Researcher: The target is nucleoside 2-deoxyribosyltransferase from Alphaproteobacteria: MKVYCVHSRAFDFRNAYYKPLAQLAKATGHTFIFPHEQEDAVQNSQDIIRSCDLVVAEVSFPSIGMGIEIGWAHAYGKPIVAIFRQNANLSSSLHIITNDIHSYADPEEIASIVAPFLE

The starting binder is a nanobody: QVQLAETGGGLVQPGGARTLSCAASESSFRLVAMGWYRQAPGKPRELVAEIWEADDKNYGDSLKGRFTISRDNAANTVNLQMNNLAPEDTALYYCNARLANEFSEEDYWGQGTQVTVSS

Backbone model:
């Protein structure tokens, strides 16, 4: 599967979000796209989202860019798995976009939450 | 453009304590991370501590829990509490702030404030 990873930049996403997902990618052989792994963001994220099989979205700290990417994924009919920190306040409109909404207490839980959505 | 004003440097005795402060200028841009780096003469610049908007924190490996970073949201200030200072902590301490938008990250640096631990 090709998985696009949506998130805001408000938290240590490389260590707390990318790292557990990169370990899952190695263990399963699926392709995970980390749009901010480099200093410059990937170009043409809309086209990348259109071509992916699954979108994982870390939604604890909303941003305009995150909302745009989630909106594209929804409009293209992509499955969306939303994850959030247990103390985060979620937007009520998130349920319009997906029913796959899961909290986590520790970043190490992220892989276990996402793994069932990989074939 | 972000301007960073560092305070709190100076001469301190071994075993002493000091608080460094860094204030960001008025800016419409969102600073997703702030932190401190240091550089001793003839050595590369190294991470001391960073704190994200979400309160995620990272510390340099050599600090052994002696330093604590915090962010004062009301004052838009990042503070570094340094305890049990030793001569090897003598360095120029730079404030760093990271501005991020949808497409890129930019780092801003202060001019540096000298901390000198007497031998």
């Amino acid at each position: 599967m090709k998985v696009y990873c949506v998130h805001s930049r408000a938290f240590d996403f490389r260590n707390a979000y990318y790292k557990p997902l990169a370990q899952l990618a190695k263990a399963t052989g699926h392709t995970f796209i980390f749009p901010h792994e480099q200093e410059d963001a990937v170009q043409n994220s809309q086209d990348i989202i259109r071509s992916c099989d699954l979108v994982v979205a870390e939604v604890s700290f909303p941003s305009i860019g995150m909302g745009i990417e989630i909106g594209w994924a929804h409009a293209y009919g992509k499955p969306i798995v939303a994850i959030f920190r247990q103390n985060a306040n979620l937007s009520s409109s998130l349920h319009i976009i997906t029913n796959d909404i899961h909290s986590y207490a520790d970043p190490e839980e992220i892989a276990s939450i996402v793994a069932p959505f990989l074939e | 453009q972000v301007q960073l004003a560092e305070t709190g440097g100076g001469l301190v005795q071994p075993g002493g304590a000091r608080t460094l402060s860094c204030a960001a200028s008025e800016s419409s841009f969102r600073l997703v991370a702030m932190g401190w780096y240091r550089q001793a003469p003839g050595k590369p610049r190294e991470l001391v501590a960073e704190i994200w908007e979400a309160d995620d924190k990272n510390y340099g490996d050599s600090l052994k829990g002696r330093f604590t970073i915090s962010r004062d949201n009301a004052a838009n200030t990042v503070n570094l509490q340094m305890n049990n200072l030793a001569p090897e902590d003598t360095a120029l301490y730079y404030c760093n702030a990271r501005l991020a938008n949808e497409f890129s990250e930019e780092d801003y640096w202060g001019q540096g404030t000298q901390v000198t631990v007497s031998s």

Numbering is sequential along each chain, with no antibody scheme. Where does the nanobody sit?

Modeller: Its CDR2 lies against the target loop running from Arg9 to Asp12 and also reaches the target's Phe61 and Arg85. CDR1 touches Arg9, while CDR3 meets Arg9, Arg14, Ala41 and Gly65. All structures and binding outcomes here are computer predictions, not measurements.

Researcher: Call the best design at each point the incumbent. What's the verdict on F103I with S104Y?

Modeller: Neutral: predicted binding is about the same. In CDR3, Phe103 has a backbone hydrogen bond with the target's Ala41, which Ile103 only grazes. Tyr104 gains a backbone hydrogen bond to the target's Arg9, so loss and gain may cancel. The starting design stays.

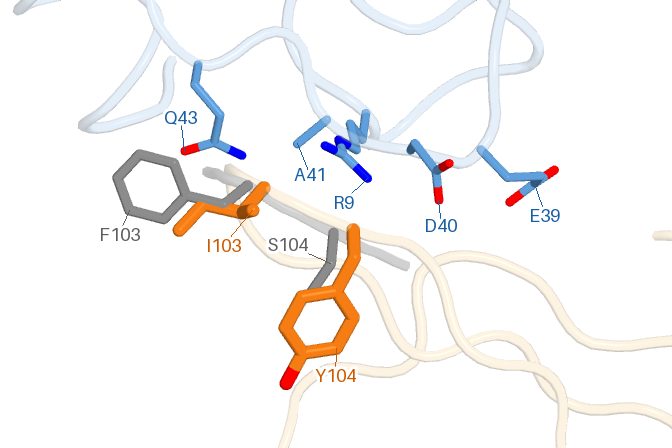
F103I and S104Y near the target's Arg9, Ala41 and Gln43, with old side chains gray, new ones orange and target residues blue. Here and below, any dashes link polar atoms that lie close in one sampled model; the discussion ignores those that don't recur across predictions.

Researcher: Do V32T, W52F and E102I disrupt association with the target?

Modeller: No, they are predicted to promote it. Thr32 in CDR1 still rests on the target's Arg9, and Phe52 in CDR2 covers Ala10, Phe11 and Asp12, giving up Phe13. Position 102 trades a hydrogen bond to the target's Gly65 for packing against Ile64. Binder Phe103 settles onto Ile68 and Trp72, though Asn58, Asn101 and Phe103 lose hydrogen bonds. Nonpolar contact with that target helix plausibly helps, but no mutation can take sole credit. This becomes the incumbent.

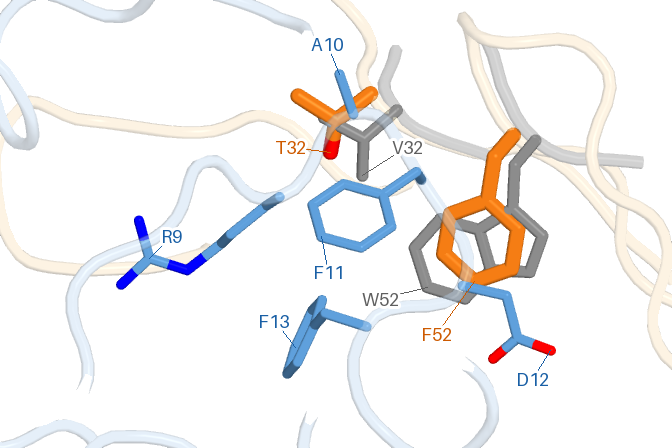
W52F and V32T beside the target's Arg9 to Phe13.

Researcher: I need a binder at least as good as the incumbent. Does R30K with R98K and F103H clear that bar?

Modeller: No, it falls short in prediction. Lys30 in CDR1 loses arginine's hydrogen bond to the target's Pro62 backbone, and Lys98 in CDR3 makes no lasting contact. The more polar His103 gives up phenylalanine's packing on Ile68 and Trp72, while binder Ile102 and Glu105 also lose packing. These losses probably outweigh any relief from removing Arg98 near the target's positive Arg14.

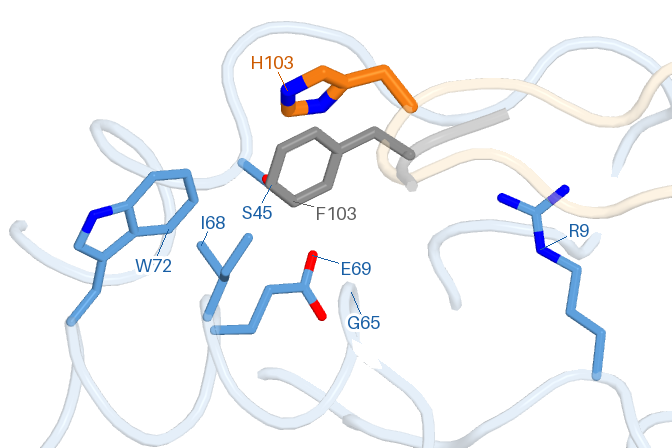
F103H with the target's Ile68, Glu69 and Trp72.

Researcher: Does the E53H and K57A variant bind less or more avidly?

Modeller: Less avidly, by prediction. In CDR2, His53 still lies against the target's Ala10 but lacks the backbone hydrogen bond that Glu53 makes there. Ala57 drops a faint contact with Asp12. Binder Phe103 gains contact with Glu69, which apparently doesn't make up for a less well seated CDR2.

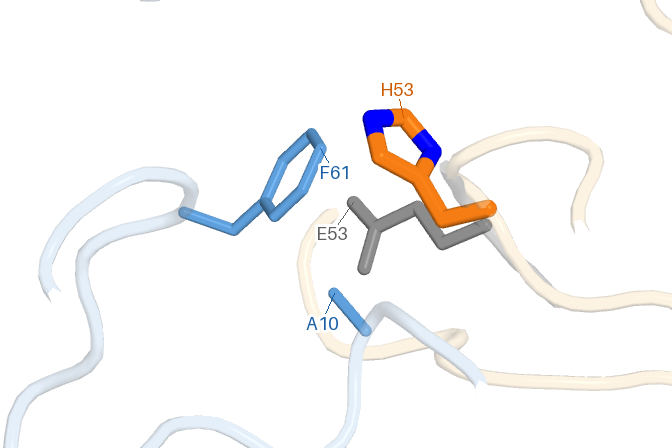
E53H near the target's Ala10 and Phe61.

Researcher: Could A54L and I102Y give a tighter hold?

Modeller: No, the predicted hold is far looser, and the binder cannot be placed reliably. In the incumbent, Ala54 tucks against the target's Phe11 and Phe61 and bonds to Ala10 through its backbone, while Ile102 meets Ile64. Both replacements are bulkier, so crowding at either site is possible.

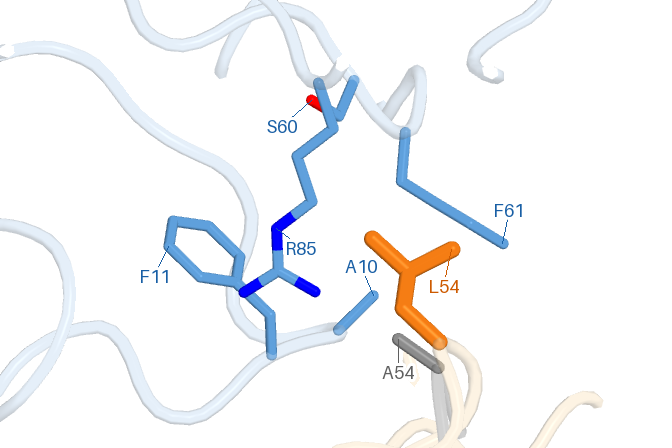
A54L among the target's Ala10, Phe11, Phe61 and Arg85.

Researcher: What's the verdict on A100E with D107E?

Modeller: Favourable: predicted binding improves. In CDR3, Ala100 only brushes the target's Arg9, whereas the longer Glu100 lies against it. An acid suits that positive neighbour, although no salt bridge appears. Position 107 makes no steady contact before or after, so Glu100 is the likelier cause. Both carry forward.

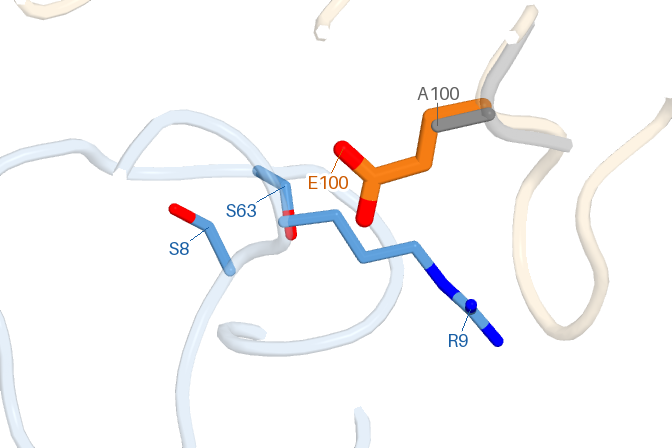
A100E beside the target's Ser8, Arg9 and Ser63.

Researcher: Do T32V and D56V disrupt association?

Modeller: Yes, severely in the prediction, which offers no trustworthy complex. Thr32 sits on the target's Arg9 and Ala10, but the starting design accommodates valine there. Suspicion therefore falls on CDR2's Asp56, which packs against the target's Phe11 and Asp12, hydrogen-bonds to the Asp12 backbone and forms a salt bridge with Arg85. A valine side chain can supply neither polar interaction.

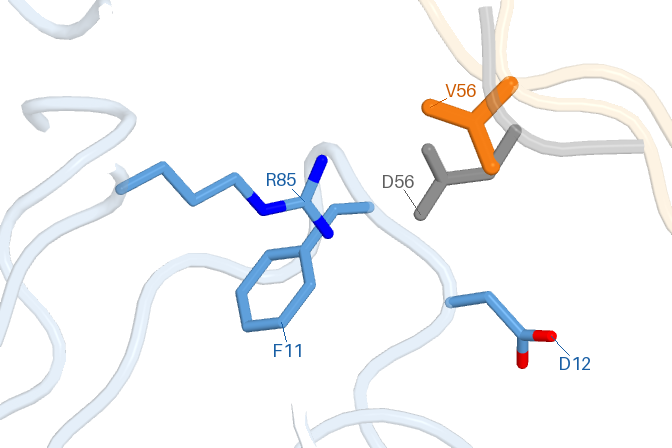
D56V with the target's Phe11, Asp12 and Arg85.

Researcher: Does E100F with F103P at least match the incumbent?

Modeller: No, it is predicted to fall far short. Phe100 still lies on the target's Arg9, without the complementary charge. Pro103 abandons phenylalanine's contacts with Gly65, Ile68 and Trp72, although binder Ile102 picks up Gly65. Proline has little reach and restricts the backbone, which could leave CDR3 unable to cover the helix.

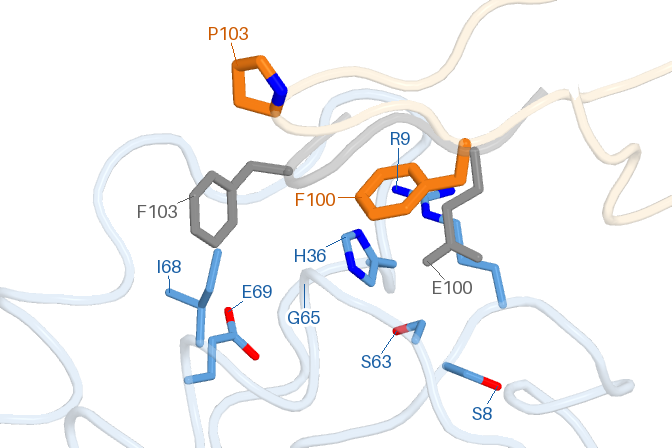
F103P and E100F near the target's Arg9, Gly65 and Ile68.

Researcher: Is binding less or more avid with F52W, R98K and E105K?

Modeller: Far less avid, as predicted, with no dependable binding position. Trp52 restores a starting residue, and Arg98 only grazes the target's Glu39. The stronger suspect is CDR3's Glu105, whose salt bridge with the target's Arg9 would give way to two positive charges side by side.

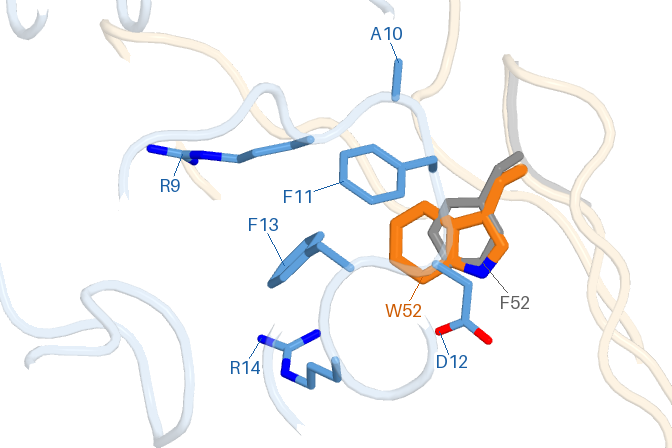
F52W beside the target's Arg9 to Arg14.

Researcher: Could F52M and E100Q tighten the hold?

Modeller: No, a much looser hold is expected, and the placement is too uncertain to read new contacts. Methionine replaces the flat ring covering the target's Ala10 to Asp12 with a flexible chain, while glutamine removes a negative charge beside Arg9. Either could be costly.

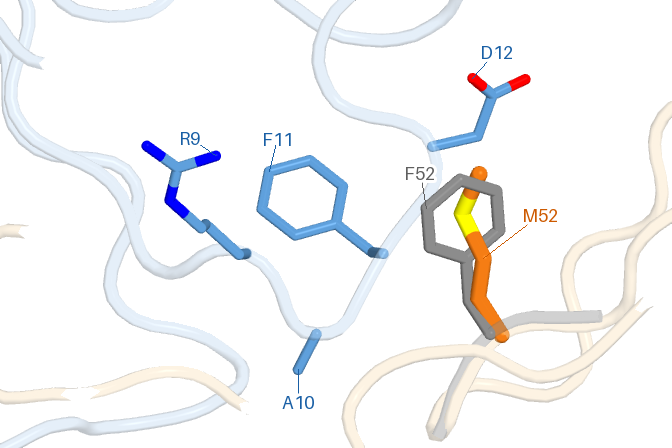
F52M beside the target's Arg9 to Asp12.

Researcher: What's the verdict on T32L, I102V and E105D?

Modeller: Neutral, with predicted binding essentially unchanged. Leu32 keeps the target's Arg9 and Ala10, Val102 keeps Ile64, and Asp105 keeps the Arg9 salt bridge. Binder Phe103 gains Glu69, while Glu53 loses its backbone bond and Glu100 its packing on Arg9. Preserving the acid and the nonpolar contacts seems to allow some variation in size. The incumbent stays.

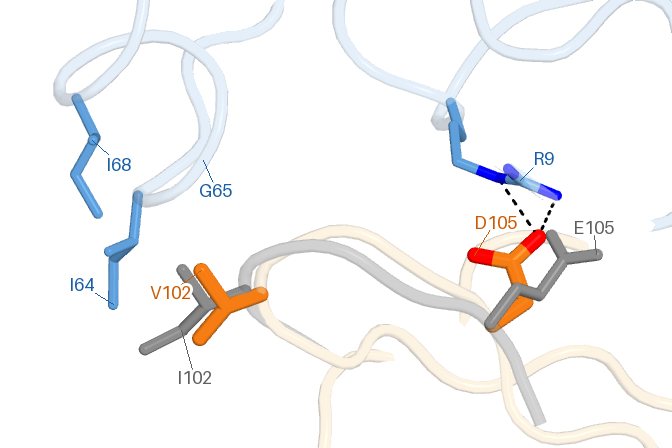
I102V and E105D with the target's Arg9, Ile64 and Ile68.

Researcher: Do R30K, T32E and I102V disrupt association?

Modeller: Yes, predicted association is much weaker. Glu32 gains a salt bridge and a hydrogen bond with the target's Arg9 but loses Ala10, and Lys30 no longer bonds to Pro62. CDR3 shifts: Val102 leaves the target's Ile64 for His36, Gly65 and Glu69, and Glu100 leaves Arg9 for Ser63. Since Val102 is tolerated in the previous variant, the CDR1 mutations are likelier causes. An added salt bridge is no guarantee of a better interface.

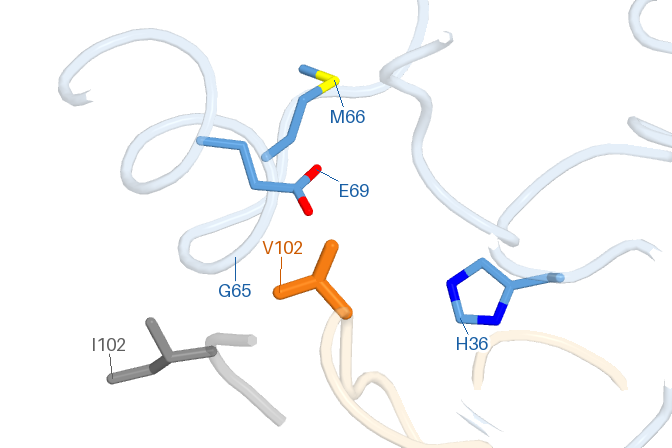
I102V near the target's His36, Gly65 and Glu69, with the old binder laid onto the new pose.

Researcher: Does F52L with A54L reach the incumbent's standard?

Modeller: No, it misses by a wide margin in prediction, without a credible docked position. Leu52 removes the ring over the target's Ala10 to Asp12, and Leu54 adds bulk beside Phe11 and Phe61. Both Leu54 variants fare this way, suggesting limited room, though neither tests it alone.

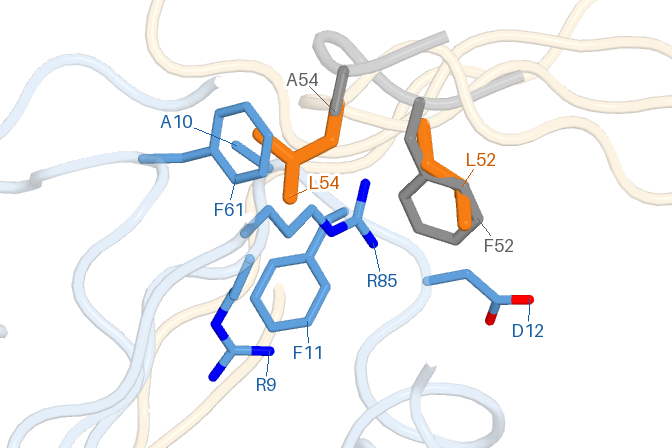
F52L and A54L near the target's Ala10, Phe11 and Phe61, with the variant laid onto the earlier design's pose.

Researcher: Would A54E with N58S bind less or more avidly?

Modeller: Much less avidly, the prediction says. Glu54 keeps its backbone bond to the target's Ala10 and touches Phe61, but loses Phe11. In CDR2, Ser58 bonds to the target's Asn15 instead of Asp12. Binder Arg30 and Glu53 lose hydrogen bonds, and Arg98 nears the positive Arg14, despite new bonds from Glu100 and Asn101 to Arg9. A larger, charged residue at 54 may unsettle the fit against the aromatic rings.

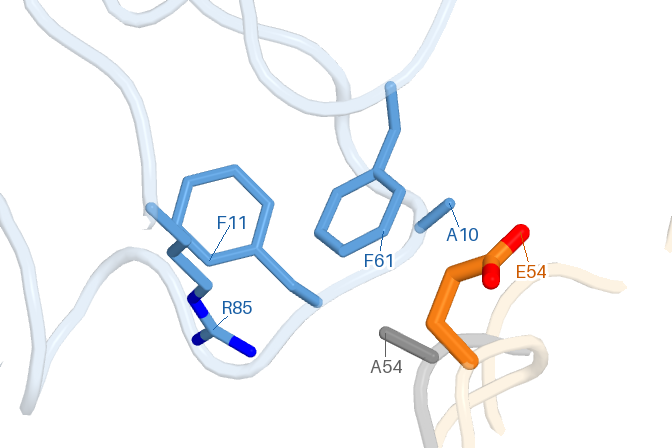
A54E among the target's Ala10, Phe11, Phe61 and Arg85.

Researcher: Could L99Y and N101L give a tighter hold?

Modeller: Yes, the predicted hold is tighter. Neither CDR3 position makes steady contact with the target before or after, though Glu100, between them, gains packing on the target's Ser8. The contacts leave the gain largely unexplained; an effect on loop shape is one possibility. This is the new incumbent.

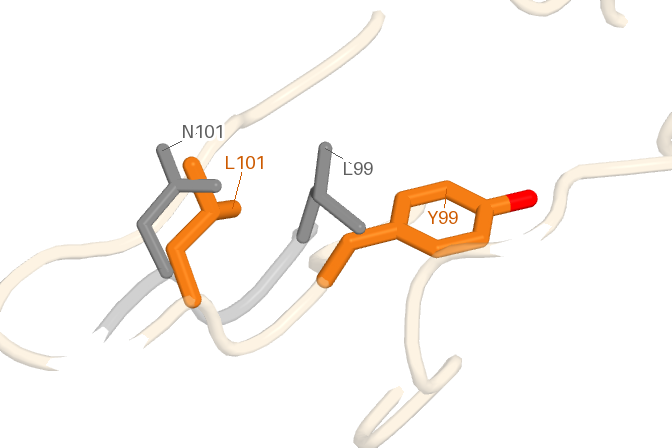
L99Y and N101L, with no target residue close enough to be drawn.

Researcher: What's the verdict on F52Y with D56S?

Modeller: Strongly unfavourable, with much weaker predicted binding. Tyr52 preserves the packing on the target's Ala10 to Asp12. The short, uncharged Ser56 only skims Phe11 and Asp12, losing both the hydrogen bond and the Arg85 salt bridge, and binder Glu53 loses its backbone bond too. Together with the Val56 variant, this points to Asp56 as an anchor.

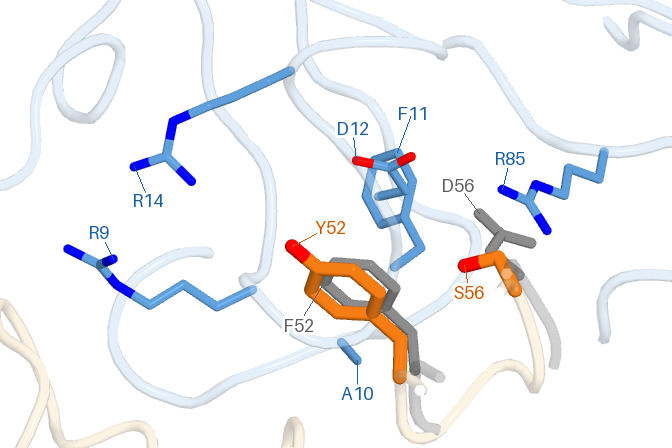
F52Y and D56S with the target's Ala10 to Asp12 and Arg85.

Researcher: Do F52K and I102L disrupt association?

Modeller: Yes, the predicted disruption is large. Lys52 still touches the target's Ala10 to Asp12, and Leu102 adds Ile68 to its Ile64 contact. Binder Glu100 swaps Ser8 packing for a hydrogen bond to Ser63, and Glu50 is no longer close to the like-charged Asp12. These contacts don't explain the drop, though a flexible, charged lysine may be a poor substitute for a ring.

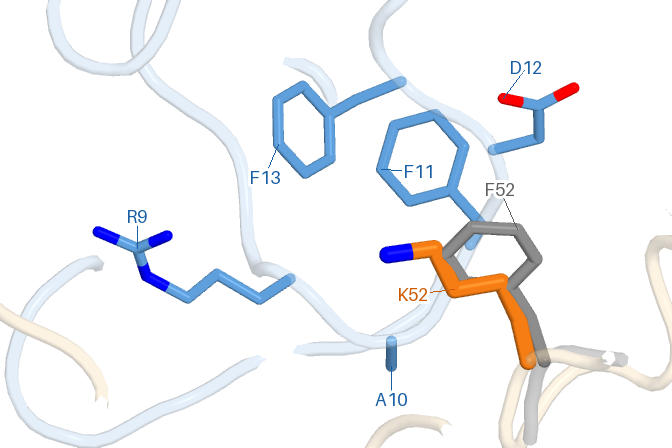
F52K beside the target's Arg9 to Phe13.

Researcher: Which design is best overall?

Modeller: The one combining V32T, W52F, L99Y, A100E, N101L, E102I and D107E. It is predicted to bind far better than the start, with a confidently modelled interface: QVQLAETGGGLVQPGGARTLSCAASESSFRLTAMGWYRQAPGKPRELVAEIFEADDKNYGDSLKGRFTISRDNAANTVNLQMNNLAPEDTALYYCNARYELIFSEEEYWGQGTQVTVSS

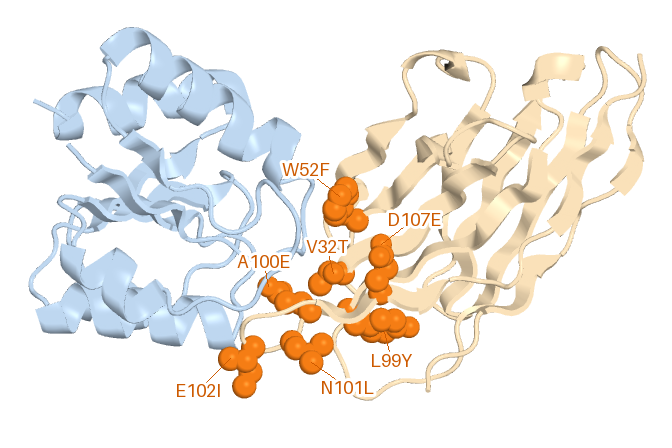
The whole final complex, with the target pale blue, the binder pale orange and side chains that differ from the start as orange spheres.

Researcher: What does this target want from a binder?

Modeller: The predictions favour a close-fitting CDR2: phenylalanine at 52 over the target's Ala10 to Asp12, Glu53 and a small Ala54 bonding to Ala10 through their backbones, and Asp56 linking Asp12 and Arg85. In CDR1, they favour Arg30 reaching the target's Pro62 and an uncharged residue at 32.

In CDR3, they favour acids at 100 and 105 around the target's Arg9, a branched nonpolar residue at 102 against Ile64, and Phe103 across Ile68 and Trp72. Tyr99 and Leu101 are favoured as a pair, apparently indirectly.

Because the mutations come in groups, each preference is an inference. The predictions argue against lysine at 30, a non-aromatic residue at 52, bulk at 54, losing the acids at 56, 100 or 105, and histidine or proline at 103.